Biochemist: A methionine near the tail of this target, an alkylhydroperoxidase from Actinomycetes, nestles against the nanobody's framework as well as its CDR3 loop.

The target is: MSRLNIAEAAPASYQALIRSQRAVHDSPLDNALCELVKIRVSQLNGCLFCIDMHTTQARRDGESEQRLHHLAAWHESPLYDERERAALAYAEAVTRCENVGDAQWADLRARFPAEEELGHLVLQVALINALNRLAVPLRTEPLLGSPMA

The starting nanobody is: EVQLLESGGGLVQPGGSLRLSCAASGFTFRVSAMSWVRQAPGKGPEWVSGILGYEGDTYYARSVEGRFTISRDNSKNTLYLQMNSLRAEDTAVYYCAKIGDLGLVDSIDGIEHRGQGTLVTVSS

In silico complex, binder last:
Amino acid sequence: MSRLNIAEAAPASYQALIRSQRAVHDSPLDNALCELVKIRVSQLNGCLFCIDMHTTQARRDGESEQRLHHLAAWHESPLYDERERAALAYAEAVTRCENVGDAQWADLRARFPAEEELGHLVLQVALINALNRLAVPLRTEPLLGSPMA
Amino acid sequence: EVQLLESGGGLVQPGGSLRLSCAASGFTFRVSAMSWVRQAPGKGPEWVSGILGYEGDTYYARSVEGRFTISRDNSKNTLYLQMNSLRAEDTAVYYCAKIGDLGLVDSIDGIEHRGQGTLVTVSS
Repeated sequence: MSRLNIAEAAPASYQALIRSQRAVHDSPLDNALCELVKIRVSQLNGCLFCIDMHTTQARRDGESEQRLHHLAAWHESPLYDERERAALAYAEAVTRCENVGDAQWADLRARFPAEEELGHLVLQVALINALNRLAVPLRTEPLLGSPMA
Repeated sequence: EVQLLESGGGLVQPGGSLRLSCAASGFTFRVSAMSWVRQAPGKGPEWVSGILGYEGDTYYARSVEGRFTISRDNSKNTLYLQMNSLRAEDTAVYYCAKIGDLGLVDSIDGIEHRGQGTLVTVSS
């Protein structure tokens, strides 16, 4: 059981975060790429709830087990394309509070030339970090599967 | 204990309408995201529509947008699905679902609880 029901305690602020995540989901930014980013950030932040939910959703959406297994060491895997690699590198740097240098930013921009996609990627990375930082200290329990068959 | 009890299914002709209801108890309904998910015979589950807690933003699968309307009455702890212009491909068991904390409203794998389902059959 979680330490605090955040939806009851701060409904307006909590729902604003959820609406922002929904807006990224409805954006032109590819949702399969977003799932990889969310899983990798959740691994770095140790968020079991988010890892469980997003890996399960990714598998349902057709993501391969091999790509999911490699994700923790994606840098050394040949299974990710250049857009995915740029997004993952950006997500890791932000999550670790490292500098995103001008060369890295230029590469990211080249891979995401449509500014709406790039803006939603930047927001996705911020949002998943925020959601991890709710779930982890509040001890949100993982669902461990879906009641839907 | 969470309980979700669907009703309102039945047999209807193409072009007809039905309204599904879901009585909810055992949790704070007003702040919980809810959805409708359907499962046709022999097929996997398909998300139909979702509604956020609190201010109640609504979302729809493309296959039902413009025909179905999700709504909630927080004073009665009841979720609704108004289904208009029904088609044969809408035939399925319809489940009321509670989305877990931090789950996406359109995620099958973010569903924390579901009801027993109510059968909708669209047939001439």

How should I read the swaps?

Structural biologist: Both structures and outcomes are computed, so treat them as plausible predictions that no measurement has confirmed. Numbering runs sequentially along each chain, with no antibody scheme, and that methionine is Met148.

Biochemist: What does Val31→Leu do? In the binder's CDR1, the valine rests against the target's Ala7 and Glu8.

Structural biologist: Predicted binding is essentially unchanged, so valine stays. Leucine keeps Glu8 and trades Ala7 for Pro11, apparently an even exchange.

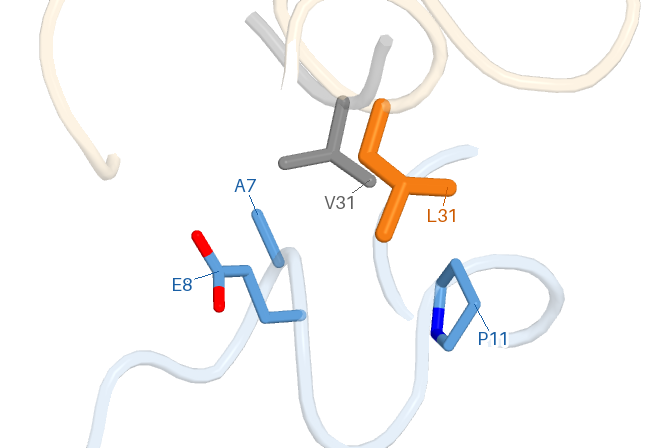
Val31→Leu, with the old side chain in gray, the new one in orange, and target Ala7, Glu8 and Pro11 in blue. Each close-up shows one of several predicted models, with close polar atoms joined by dashes; only those that persist from model to model count as bonds in the text.

Biochemist: And Gly53→Val in CDR2, where the glycine only grazes target Gln15?

Structural biologist: That is predicted to destabilize the complex, and it is dropped. Valine gets no better hold on Gln15, and binder Glu55 loses its salt bridge to target Arg19. A branched residue may distort a turn that relies on glycine's flexibility.

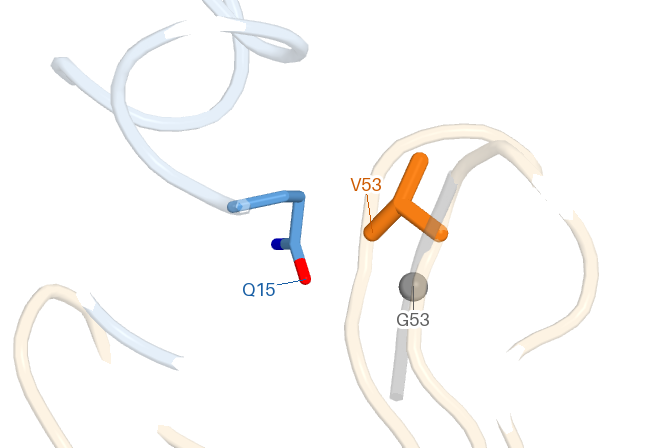
Gly53→Val beside target Gln15.

Biochemist: In CDR3, Ile111 leans on target Pro147. What about Ile111→His?

Structural biologist: Predicted binding is reduced, so isoleucine remains. Histidine only skims the target's Leu143 and Pro147, and binder Pro45 loses touch with Met148. This nonpolar stretch of the tail probably prefers an aliphatic partner to a polar ring.

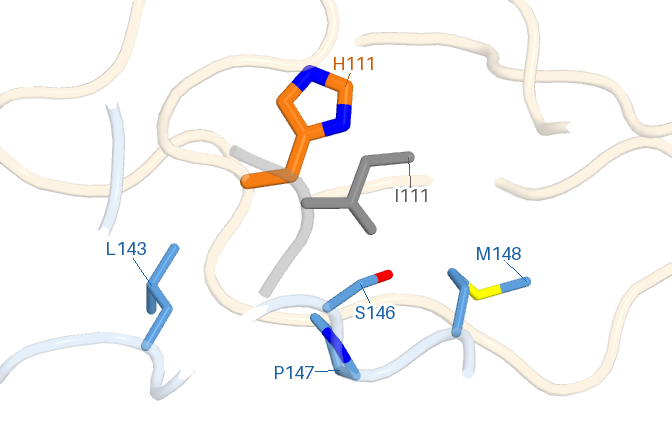
Ile111→His with target Leu143, Ser146, Pro147 and Met148.

Biochemist: Leu102, also in CDR3, sits among the target's Tyr14, Phe49 and Ala135, with a backbone hydrogen bond to Tyr14. How does Leu102→Trp fare?

Structural biologist: The predicted effect is negative, and leucine is kept. Tryptophan retains those interactions and also reaches target Ile6, Leu131, Leu134 and Thr140, so the contacts alone don't explain the result. Perhaps the large ring crowds the pocket: touching more residues need not mean fitting better.

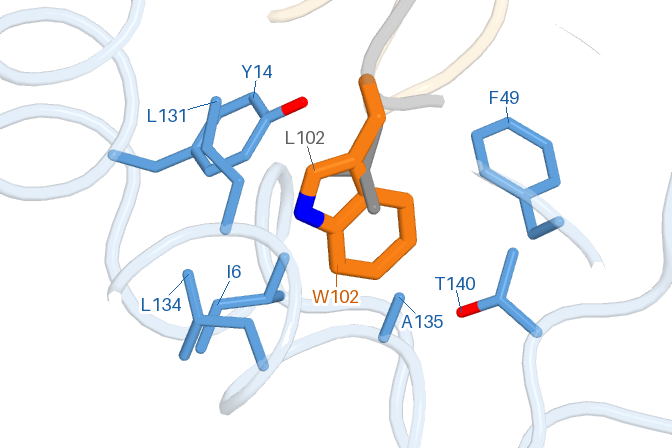
Leu102→Trp among target residues including Tyr14, Phe49, Leu134 and Ala135.

Biochemist: What happens with Tyr54→Val? That CDR2 tyrosine lies over target Pro11 and Ala12.

Structural biologist: The swap is predicted to be tolerated, without a gain that would carry it forward. Valine touches Pro11 and Gln15, suggesting that this helix surface doesn't require an aromatic ring.

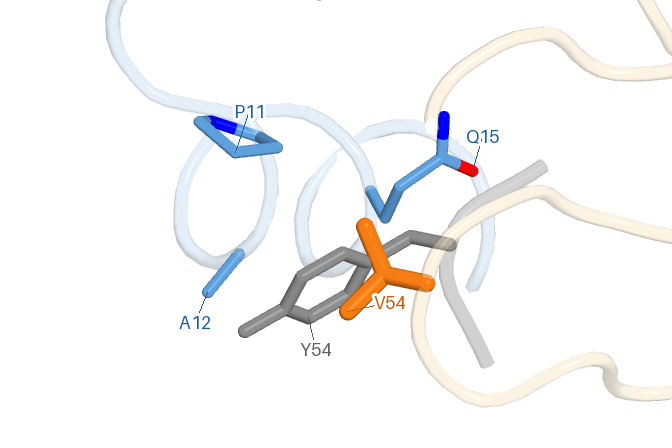
Tyr54→Val near target Pro11, Ala12 and Gln15.

Biochemist: And Tyr59→Leu, where the binder's ring lies against target Arg22?

Structural biologist: Predicted binding stays about level, and tyrosine is retained. Leucine still meets Arg22, presumably offering enough nonpolar surface. The salt bridge from binder Glu55 to Arg19 disappears here too, so its loss alone is unlikely to explain the Gly53 result.

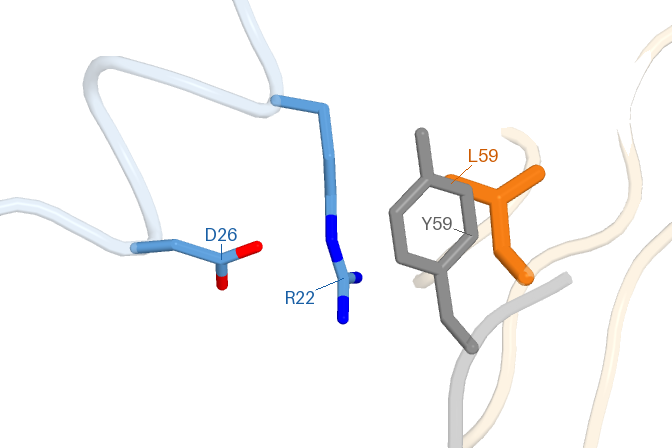
Tyr59→Leu with target Arg22 and Asp26.

Biochemist: Back at the tyrosine covering target Pro11 and Ala12, what does Tyr54→Phe do?

Structural biologist: The predicted effect is neutral, so it isn't adopted. Phenylalanine covers the same residues, which suggests that the hydroxyl contributes little.

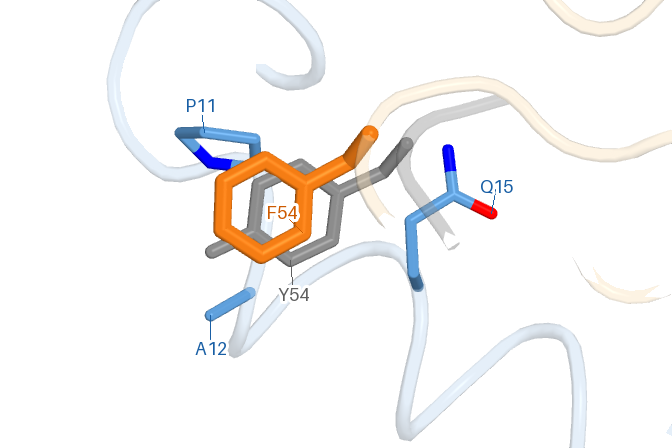
Tyr54→Phe beside target Pro11, Ala12 and Gln15.

Biochemist: Thr28 in CDR1 touches target Glu8 and hydrogen bonds to it. What comes of Thr28→Asn?

Structural biologist: Predicted binding is unchanged, leaving the starting sequence as the best design so far. Asparagine loses the bond and hardly reaches Glu8. Elsewhere, binder Gly53 gains a backbone hydrogen bond to target Gln15, and binder Trp47 meets Arg22. Either these compensate or the original bond matters little.

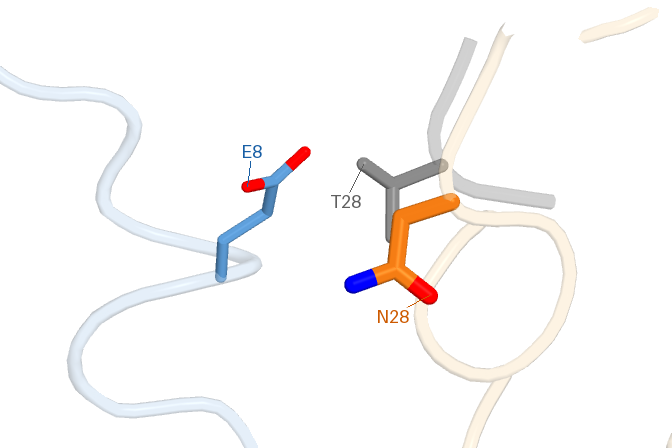
Thr28→Asn next to target Glu8.

Biochemist: Asp106 in CDR3 lies against target Arg22 and forms a salt bridge with it. What about Asp106→Gly?

Structural biologist: Predicted binding is improved, and this variant becomes the best design so far. Glycine gives up the bridge and only brushes Arg22, but binder Leu104 now settles against the target's Arg22 and His25. Removing the side chain may give the loop room or freedom to fit this helix. Salt bridges can be worth less than they look, because both charges must shed water to pair.

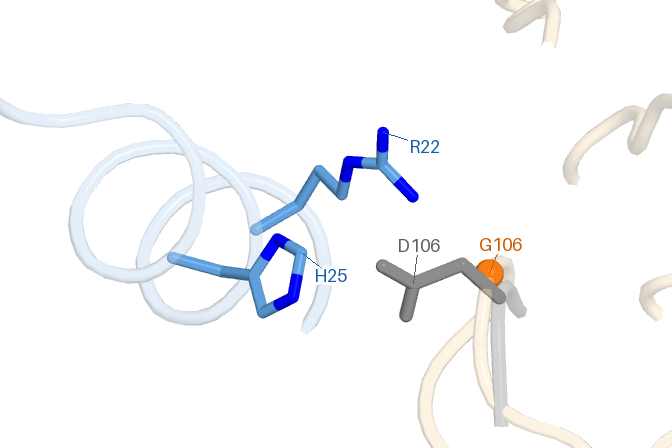
Asp106→Gly with target Arg22 and His25.

Biochemist: On that new background, how does Glu112→Gln do? The binder's glutamate contacts target Leu143.

Structural biologist: It is predicted to be tolerated but no better, so glutamate stays. Glutamine makes the same contact, which implies that the charge is unimportant there.

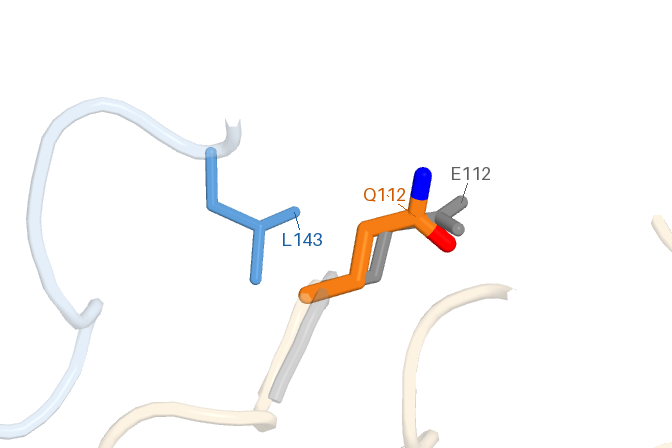
Glu112→Gln beside target Leu143.

Biochemist: And Gly110→Ala, where CDR3 passes lightly over the target's Met53 and Leu143?

Structural biologist: This swap is predicted to stabilize the complex, and it is carried forward with Gly106. Alanine's contact with those residues remains faint, so the contacts offer no clear explanation. It might restrict the loop to a useful shape.

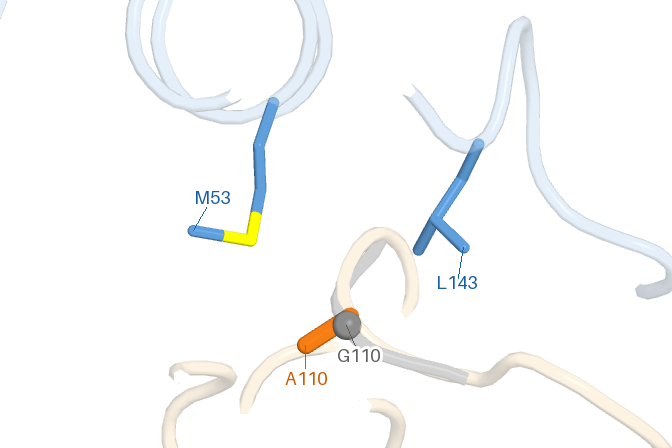
Gly110→Ala near target Met53 and Leu143.

Biochemist: Gly100 in CDR3 has no consistent contact with the target. What does Gly100→Ala do?

Structural biologist: It is predicted to be advantageous and joins Gly106 and Ala110 in the best design so far. The alanine meets target Phe49 and Leu143, so its methyl group probably fills a small hydrophobic gap.

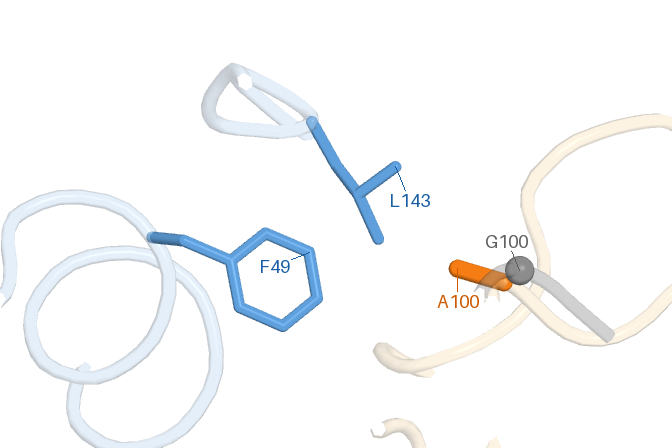
Gly100→Ala with target Phe49 and Leu143.

Biochemist: What about Glu112→Tyr, at the binder position resting on target Leu143?

Structural biologist: Predicted binding hardly moves, and glutamate again stays. Tyrosine only glances off target Leu143 and Pro147, while binder Asp109 loses a backbone hydrogen bond to target Gln57. The ring seems to find no useful seat, and the position looks fairly permissive.

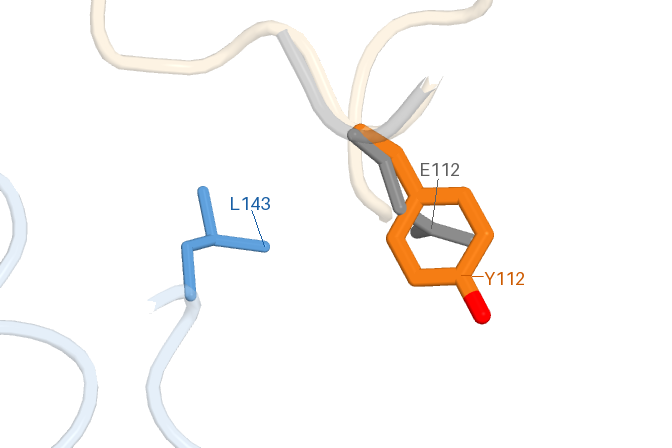
Glu112→Tyr next to target Leu143.

Biochemist: Gly103 in CDR3 is just within reach of the target's Ile18 and Met53. How does Gly103→Gln fare?

Structural biologist: Predicted binding is sharply reduced, so glycine is kept. Glutamine presses against target Phe49 and Met53, while CDR1 loses contacts with Ala7 and Glu8 and a backbone hydrogen bond to Gln15. Making room for the side chain may shift the binder out of position.

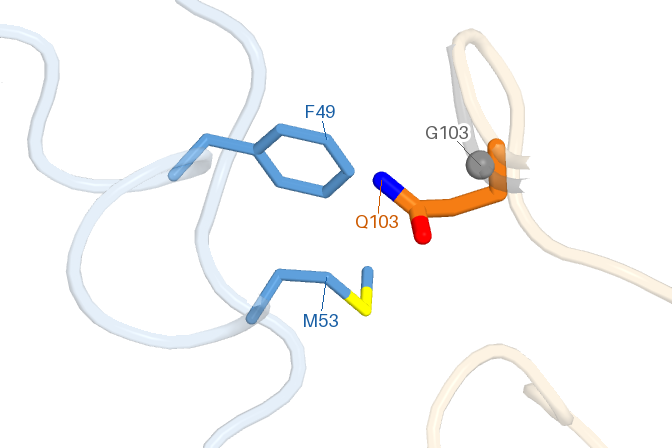
Gly103→Gln with target Phe49 and Met53.

Biochemist: And Gly103→Lys, replacing that same glycine beside Ile18 and Met53?

Structural biologist: It is predicted to be severely damaging and is also discarded. Lysine likewise meets target Phe49 and Met53, but binder Ala100 loses Phe49 and binder Asp109 loses its hold on Gln57. A charge in these nonpolar surroundings may be costly, though neutral glutamine's result points to bulk as the shared problem.

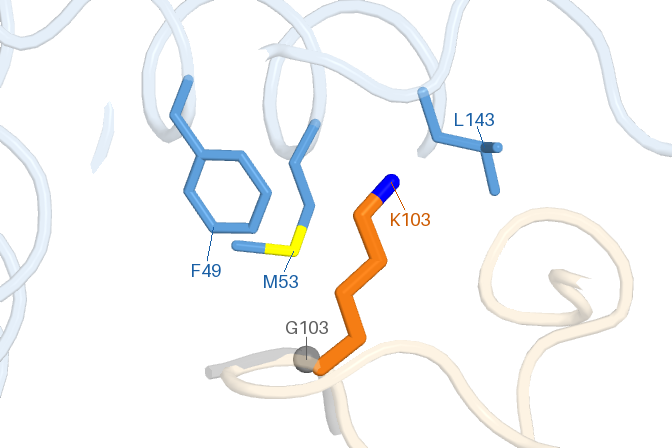
Gly103→Lys among target Phe49, Met53 and Leu143.

Biochemist: Which design comes out best overall?

Structural biologist: The one carrying Gly100→Ala/Asp106→Gly/Gly110→Ala, all in CDR3. Its predicted binding is greatly improved over the start, and its interface is modelled with confidence.

Its sequence is: EVQLLESGGGLVQPGGSLRLSCAASGFTFRVSAMSWVRQAPGKGPEWVSGILGYEGDTYYARSVEGRFTISRDNSKNTLYLQMNSLRAEDTAVYYCAKIADLGLVGSIDAIEHRGQGTLVTVSS

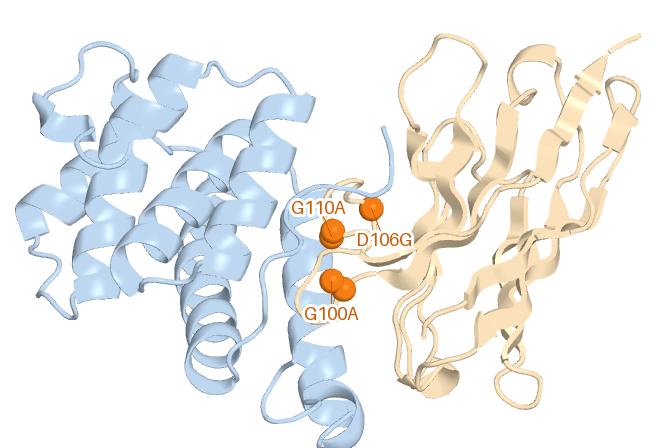
The whole final complex, with the target in pale blue, the binder in pale orange and the side chains that differ from the start as orange spheres.

Biochemist: So what does this target want from a binder?

Structural biologist: The predictions favor a closely fitted CDR3. That means alanine at binder position 100 against target Phe49 and Leu143, leucine at 102 in the pocket around Tyr14, Phe49 and Ala135, and isoleucine at 111 on Pro147. They also favor glycine at 103, alanine at 110, and glycine over aspartate at 106, with binder Leu104 lying along target Gln21, Arg22 and His25.

Around that core, binder Glu55 and Asp57 pair with target Arg19, and binder Asp109 with Arg60, while framework Val37, Pro45, Tyr95 and Arg114 cradle Met148. No swap tests those positions, so their importance is inferred from the structure alone. Binder positions 28, 31, 54, 59 and 112 accept the alternatives tried without benefit.

The predictions argue against valine at 53, tryptophan at 102, histidine at 111 and, most strongly, a long side chain at 103. On this surface they favor small adjustments to loop fit over large new side chains.